Researcher: A histidine sits amid the helices and loops that form this site on a sulfurtransferase from Flavobacteriales, and the binder is a nanobody.

The target sequence is: MKATIIDVRTVEEFKQSSVQGSLNIPVQEIVQHAEEIKNMEGPIIFCCKSGHRSGLATDYFKGLGVDCSNGGSWLDLM

The starting design is: EVQLVESGGGLVRAGGSLRLSCAASLRTSSIIISFMGWFRQDPGKEREFVAAISLSNDATSYPDSVKGRFTISKDNARNAVYLQMNNLKPEDTAVYYCAVLADDGEDDEYYYYWGQGTQVTVSS

The predicted pose of the binder on its target:
């Protein structure tokens, strides 16, 4: 089953370089996008620069019942 | 760095109320907080999200287990969030943790901080 990768870095960081096929939802906007993310199919892997932003996103969405994991740095998913 | 100070926990009977507080002390004015919220955990169980509030607007988020009973609020001037817990049930018993995500402007890096936790015990 193919996972959806969500990069929670800023738009500027994502535009500069990112994992091909990944989505960008900056961590500052995850509360506003919670319903959209909850409705996504399959496992979600959150990533960011070093794992801090994606760690928070993972804890938050796991608490909302989303099947997700912390992928750490986007460089590790390339 | 960020230091978190949590307070407001304690022992309460079912149906009662508690108000938790979490304040973040920032070492420098260049630190920007991106997220503040509450989680809870019992020993041997997974961490459970409890409440979050957007710091850029007033959007709030709660899981179904606490919706309608818990209310998060913020004080941006003090870098603080509060959790009003009403109609408490024994299953709300847990250690409640404040969680913060902060932007340290020095190295374009974000850091995820947790408090020490405050015990909430709800007796029947």
């Amino acid at each position: 089953m193919k996972a959806t990768i969500i990069d929670v870095r800023t738009v500027e960081e994502f535009k500069q370089s990112s994992v091909q096929g990944s989505l960008n939802i900056p961590v500052q906007e995850i509360v506003q996008h919670a319903e959209e993310i909850k409705n996504m199919e399959g496992p979600i892997i959150f990533c960011c620069k070093s794992g801090h932003r994606s760690g928070l996103a993972t804890d938050y969405f796991k608490g909302l019942g989303v099947d997700c994991s912390n992928g750490g740095s986007w460089l590790d998913l390339m | 760095e960020v230091q978190l100070v949590e307070s407001g926990g304690g022992l309460v009977r079912a149906g009662g109320s508690l108000r938790l507080s979490c304040a973040a002390s920032l070492r420098t004015s260049s630190i920007i907080i991106s997220f503040m919220g509450w989680f809870r955990q019992d020993p041997g169980k997974e961490r459970e999200f409890v409440a979050a509030i957007s710091l850029s607007n007033d959007a709030t988020s709660y899981p179904d287990s606490v919706k309608g009973r818990f209310t998060i609020s913020k004080d941006n001037a003090r870098n603080a969030v509060y959790l009003q817990m009403n109609n408490l049930k024994p299953e709300d018993t847990a250690v409640y943790y404040c969680a913060v995500l902060a932007d340290d402007g020095e190295d374009d890096e974000y850091y995820y901080y947790w408090g020490q936790g405050t015990q909430v015990t709800v007796s029947s």

How do they meet?

Modeller: Every structure and outcome here is computed, so however plausible, none is a measurement. Numbering is sequential along each chain, with no antibody scheme. The binder's CDR3 lies against target His52 and its neighbours, while framework Phe39, Arg47 and Phe49 meet the helix bearing target Asp59 and Tyr60.

Researcher: What does the binder change Glu109Leu do? This CDR3 glutamate forms a salt bridge with target Lys49 and a hydrogen bond to Ser50.

Modeller: Predicted binding is reduced, and the starting design remains the current lead. No reliable pose emerges. Leucine can make neither polar interaction, which probably explains the loss.

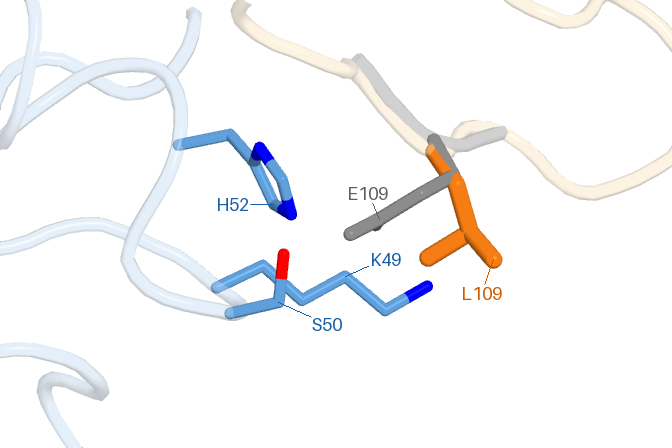
Glu109Leu near target Lys49, Ser50 and His52, with the old side chain gray, the new one orange and target residues blue. Throughout, dashed lines are the polar contacts of just the one model drawn; the text counts only contacts that most of the models share.

Researcher: And Ser34Thr/Ala52Lys/Glu109Asp? Besides shortening that glutamate, it alters Ser34 in CDR1, which grazes target Gln28, and Ala52 in CDR2, which grazes target Val31 and Tyr60.

Modeller: This mutant ranks far lower and cannot be placed with confidence. A long, charged lysine may suit that nonpolar patch poorly, but the changes cannot be separated here.

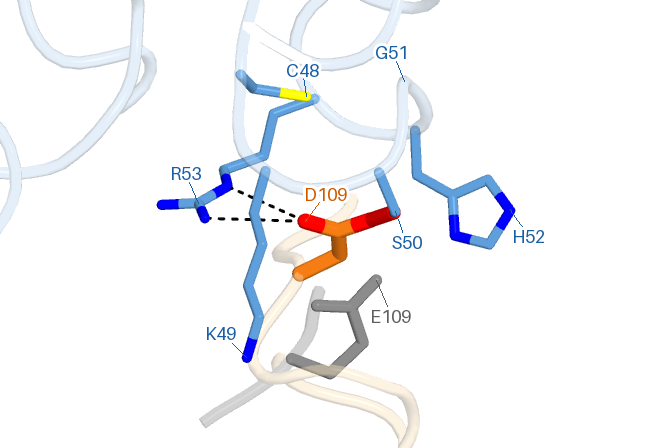
Glu109Asp beside the target stretch from Cys48 to Arg53.

Researcher: Binder Tyr111 rests against target His52. What about Tyr111Ala?

Modeller: Predicted binding is essentially unchanged, and the current lead stays. Alanine only brushes His52, and binder Tyr112 loses its packing and backbone hydrogen bond there. Those contacts seem dispensable in this setting.

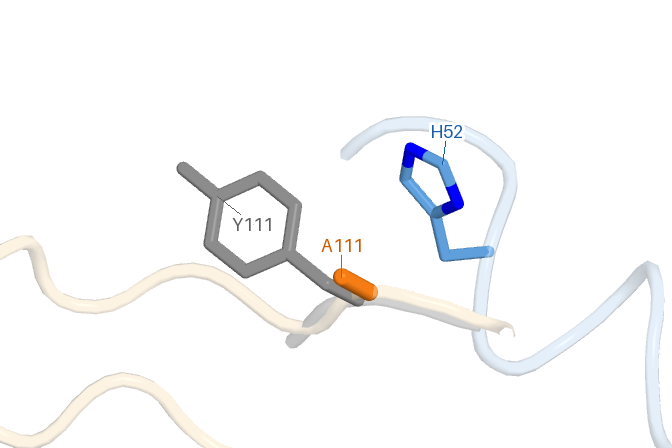
Tyr111Ala beside target His52.

Researcher: How does Thr60Tyr fare? That CDR2 threonine just reaches target Val31.

Modeller: It is predicted to be harmless, without displacing the current lead. The tyrosine hardly meets Val31 either. Binder Ala59 gains packing on Val31 and Tyr110 a hydrogen bond to target Gln28, with no evident benefit.

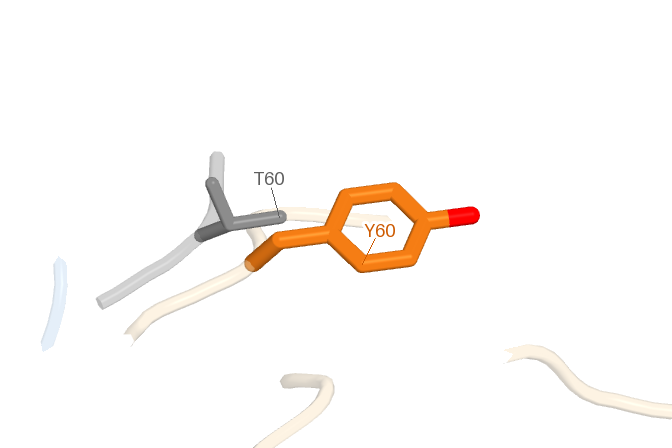
Thr60Tyr, with no target residue near enough to draw.

Researcher: What about Ala52Arg alone, where the alanine skims target Val31 and Tyr60?

Modeller: It is far less likely to bind, by the model, and has no dependable pose. The space is probably too tight and nonpolar for a long, charged side chain, which would fit the lysine mutant too.

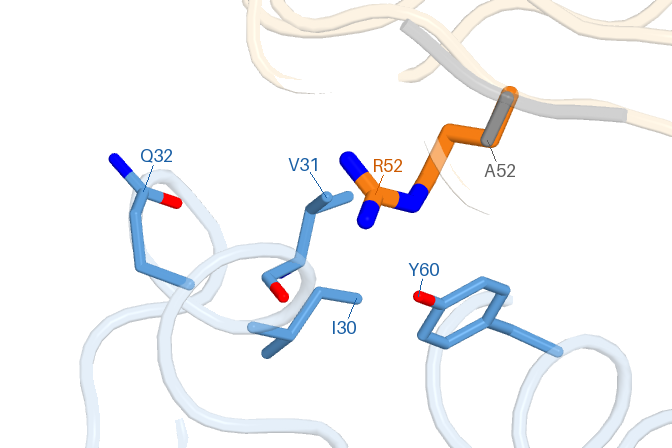
Ala52Arg laid onto the earlier design's pose, near target Ile30, Val31, Gln32 and Tyr60.

Researcher: Take Ser34Val/Thr60Leu. The old residues lightly touch target Gln28 and Val31, respectively.

Modeller: Predicted binding is greatly improved, making this the current lead. Val34 has no lasting target contact and Leu60 only grazes Val31. Nearby, though, binder Ser56 packs against Gln28, Asn57 hydrogen-bonds to target Gln32, and Ala59 meets Val31. The pair may settle the loops indirectly, but neither change can be credited alone.

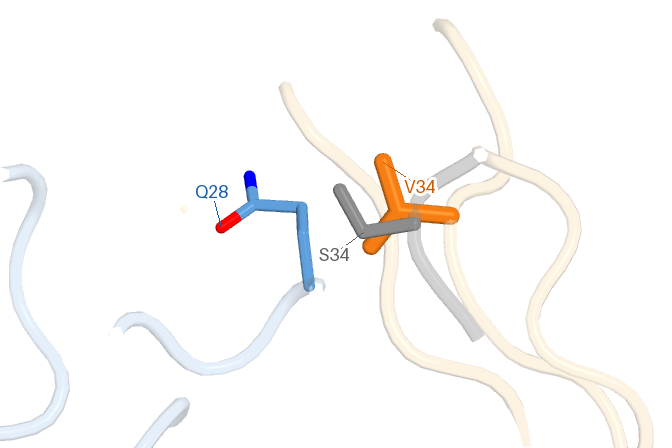
Ser34Val beside target Gln28.

Researcher: In this lead, binder Ala52 has no persistent contact with the target. What does Ala52Val do?

Modeller: It is expected to help and is carried forward. Valine reaches target Tyr60, and binder Phe35 gains packing on target Val27, Gln28 and Val31, although the new Ser56 and Asn57 contacts go. A compact hydrophobic group seems to fill a gap there.

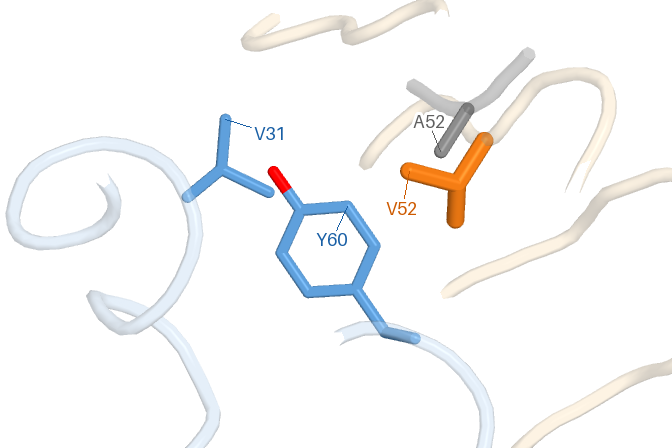
Ala52Val near target Val31 and Tyr60.

Researcher: And Val52Trp, replacing that valine against target Tyr60?

Modeller: The mutant ranks much lower, so valine stays. Tryptophan contacts target Leu56 as well as Tyr60, but binder Phe35 loses Val31. The large ring probably crowds its neighbour, suggesting that size matters as well as hydrophobicity.

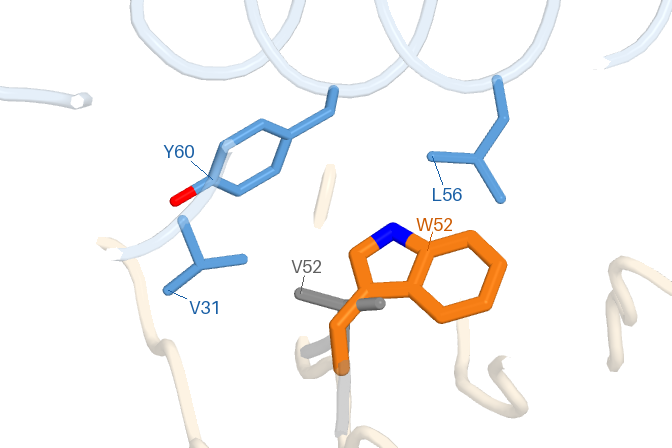
Val52Trp among target Val31, Leu56 and Tyr60.

Researcher: Binder Tyr112 lies across target His52, Gly55, Leu56 and Asp59, with a hydrogen bond to Asp59 and a backbone one to His52. What of Tyr112Leu?

Modeller: That is predicted to be harmful and is not kept. Leucine retains His52 and Leu56 but loses Gly55 and Asp59. Binder Phe39 picks up Leu56 and Ser56 picks up target Gln28, apparently too little to replace the tyrosine's reach and hydroxyl.

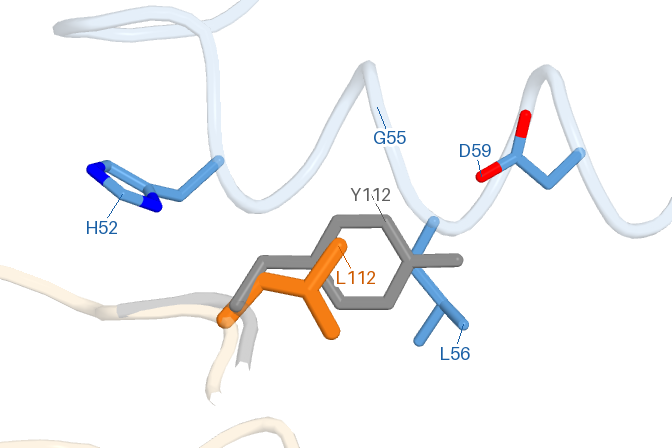
Tyr112Leu with target His52, Gly55, Leu56 and Asp59.

Researcher: Consider Ser61Tyr/Leu101Val/Tyr111Gly. Ser61 packs against and hydrogen-bonds to target Tyr60, Leu101 contacts target Val27 and Arg53, and Tyr111 rests on His52.

Modeller: Predicted binding is sharply reduced, with no trustworthy pose, and the current lead holds. Crowding at binder position 61, lost packing at 101 or a looser loop from glycine could each contribute.

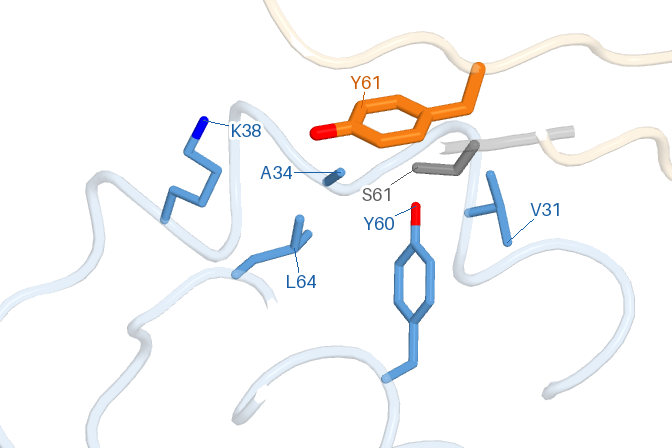
Ser61Tyr near target Val31, Tyr60 and Leu64.

Researcher: What about Val34His/Tyr112Leu? Val34 now packs against target Gln28, and Tyr112 spans target His52 to Asp59.

Modeller: Together they are expected to hurt badly. Histidine only skims Gln28, leucine keeps just Leu56 and the backbone bond to His52, and binder Phe35 loses Val31. The drop exceeds that of Tyr112Leu alone, so histidine probably adds a cost.

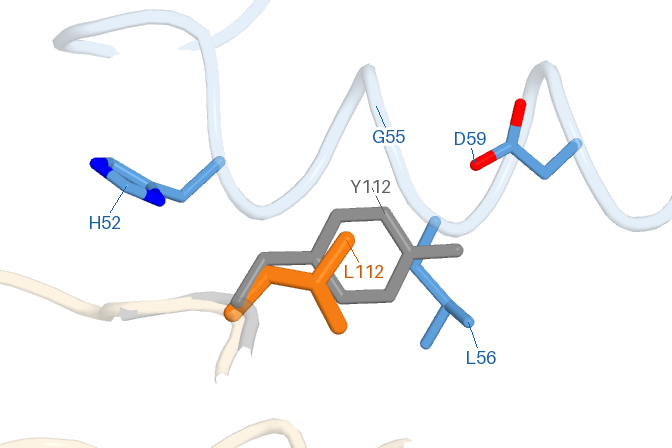
Tyr112Leu, from the double mutant, beside target His52, Gly55, Leu56 and Asp59.

Researcher: Next is Gly105Leu/Glu106Asp/Glu109Asp, all in CDR3. The first two residues have no stable target contact, and Glu109 in this lead hydrogen-bonds to target Ser50.

Modeller: This mutant is more likely to bind, by the model, and becomes the current lead. Asp109 keeps the Ser50 bond and packs against target Lys49, while Leu105 and Asp106 still make no regular contact. The shorter acid may fit better, or the others may shape the loop.

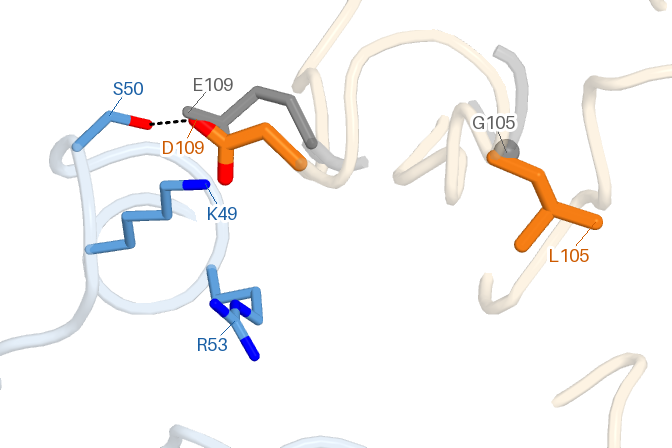
Glu109Asp and Gly105Leu, with target Lys49, Ser50 and Arg53.

Researcher: How about Leu60Phe/Asp107Val/Tyr110Asp? Leu60 and Asp107 just brush target Val31 and Lys49, respectively, while Tyr110 hydrogen-bonds to Gln28 and lies against Arg53.

Modeller: It ranks far below the current lead. Phe60 and Val107 remain marginal contacts. Asp110 forms a salt bridge with Arg53 but gives up Gln28. An exposed charge pair may not repay the loss of the ring, though the other changes could share the blame.

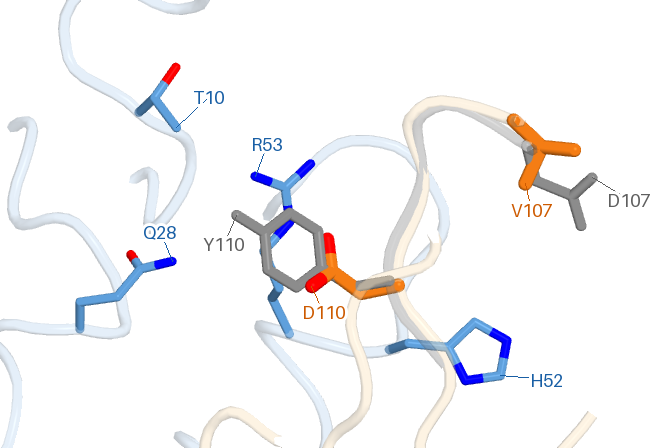
Tyr110Asp and Asp107Val, with target Thr10, Gln28, His52 and Arg53.

Researcher: And Tyr110Trp/Tyr112Trp? These tyrosines hydrogen-bond to target Gln28 and Asp59, respectively, besides their packing.

Modeller: The pair is predicted to be very harmful. Trp110 covers target Val27, Gln28 and Arg53, while Trp112 contacts Gly55 and Leu56 and keeps the backbone bond. Both hydroxyl bonds vanish, as does binder Phe35's contact with Val31. Extra bulk seems a poor substitute.

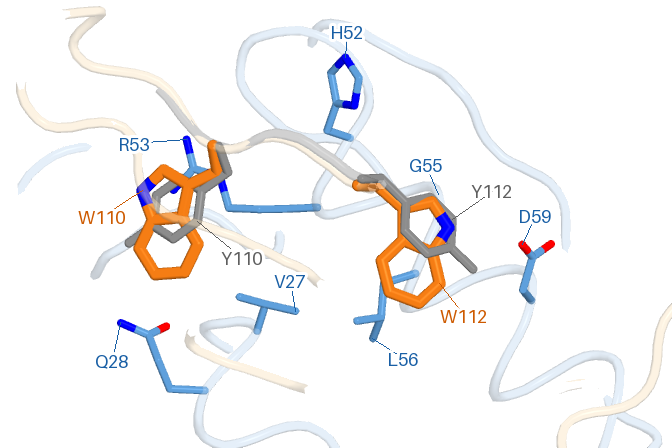
Tyr112Trp and Tyr110Trp, with target Val27, Gln28, His52, Arg53, Leu56 and Asp59.

Researcher: What happens to the same two tyrosines and their contacts in Tyr110Trp/Tyr112Asn?

Modeller: Predicted binding is greatly reduced. Trp110 packs as before. Asn112 adds a hydrogen bond to the backbone of target His52 but loses Gly55, Leu56 and Asp59, although binder Phe39 gains Leu56. Asparagine is probably too short, but the tryptophan may also hurt.

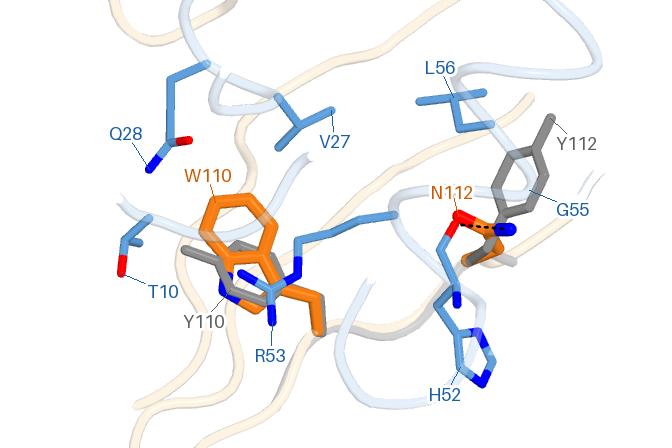
Tyr112Asn and Tyr110Trp, with target Val27, Gln28, His52, Arg53, Gly55 and Leu56.

Researcher: What of Asp109Glu/Tyr112Phe? Asp109 engages target Lys49 and Ser50, and Tyr112 has its ring along the target helix and its hydroxyl on Asp59.

Modeller: That mutant ranks far lower. Glu109 keeps Ser50 but loses Lys49, and Phe112 keeps everything except Asp59. This suggests that the hydroxyl matters, though the two changes are not separated.

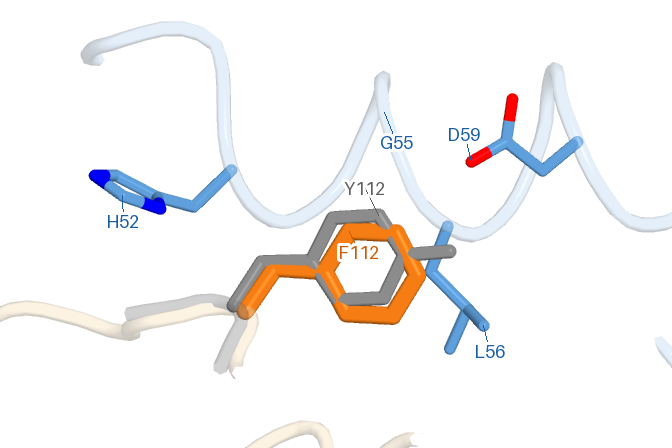
Tyr112Phe beside target His52, Gly55, Leu56 and Asp59.

Researcher: Which design is best overall?

Modeller: The current lead, carrying Ser34Val/Ala52Val/Thr60Leu/Gly105Leu/Glu106Asp/Glu109Asp. It ranks far higher than the start, and its predicted interface is confident.

Its sequence is: EVQLVESGGGLVRAGGSLRLSCAASLRTSSIIIVFMGWFRQDPGKEREFVAVISLSNDALSYPDSVKGRFTISKDNARNAVYLQMNNLKPEDTAVYYCAVLADDLDDDDYYYYWGQGTQVTVSS

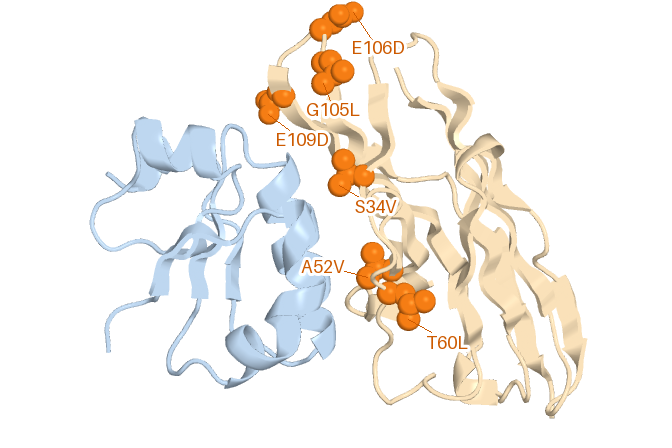
The final complex, with the target pale blue, the binder pale orange and side chains that differ from the start as orange spheres.

Researcher: So what does this target want from a binder?

Modeller: The predictions favor close nonpolar packing with polar anchors around it. Binder Phe35 and Leu101 cover target Val27 and Leu56, while Phe49 and a compact valine at 52 meet target Tyr60. Ser61 hydrogen-bonds to that tyrosine, and Arg47 pairs with target Asp59, though the framework contacts and Phe35 are never varied.

In CDR3, they favor an acid at 109 beside target Lys49 and Ser50, and tyrosines at 110 and 112 reaching Gln28 and Asp59. The case for Tyr112 is firmer, since 110 never changes alone. Valine at 34 and leucine at 60 are favored as a pair, while the ring at 111 looks optional in the starting design. They argue against long, charged or bulky residues at binder position 52, leucine at 109, and giving up either tyrosine anchor for a larger ring or a new polar contact.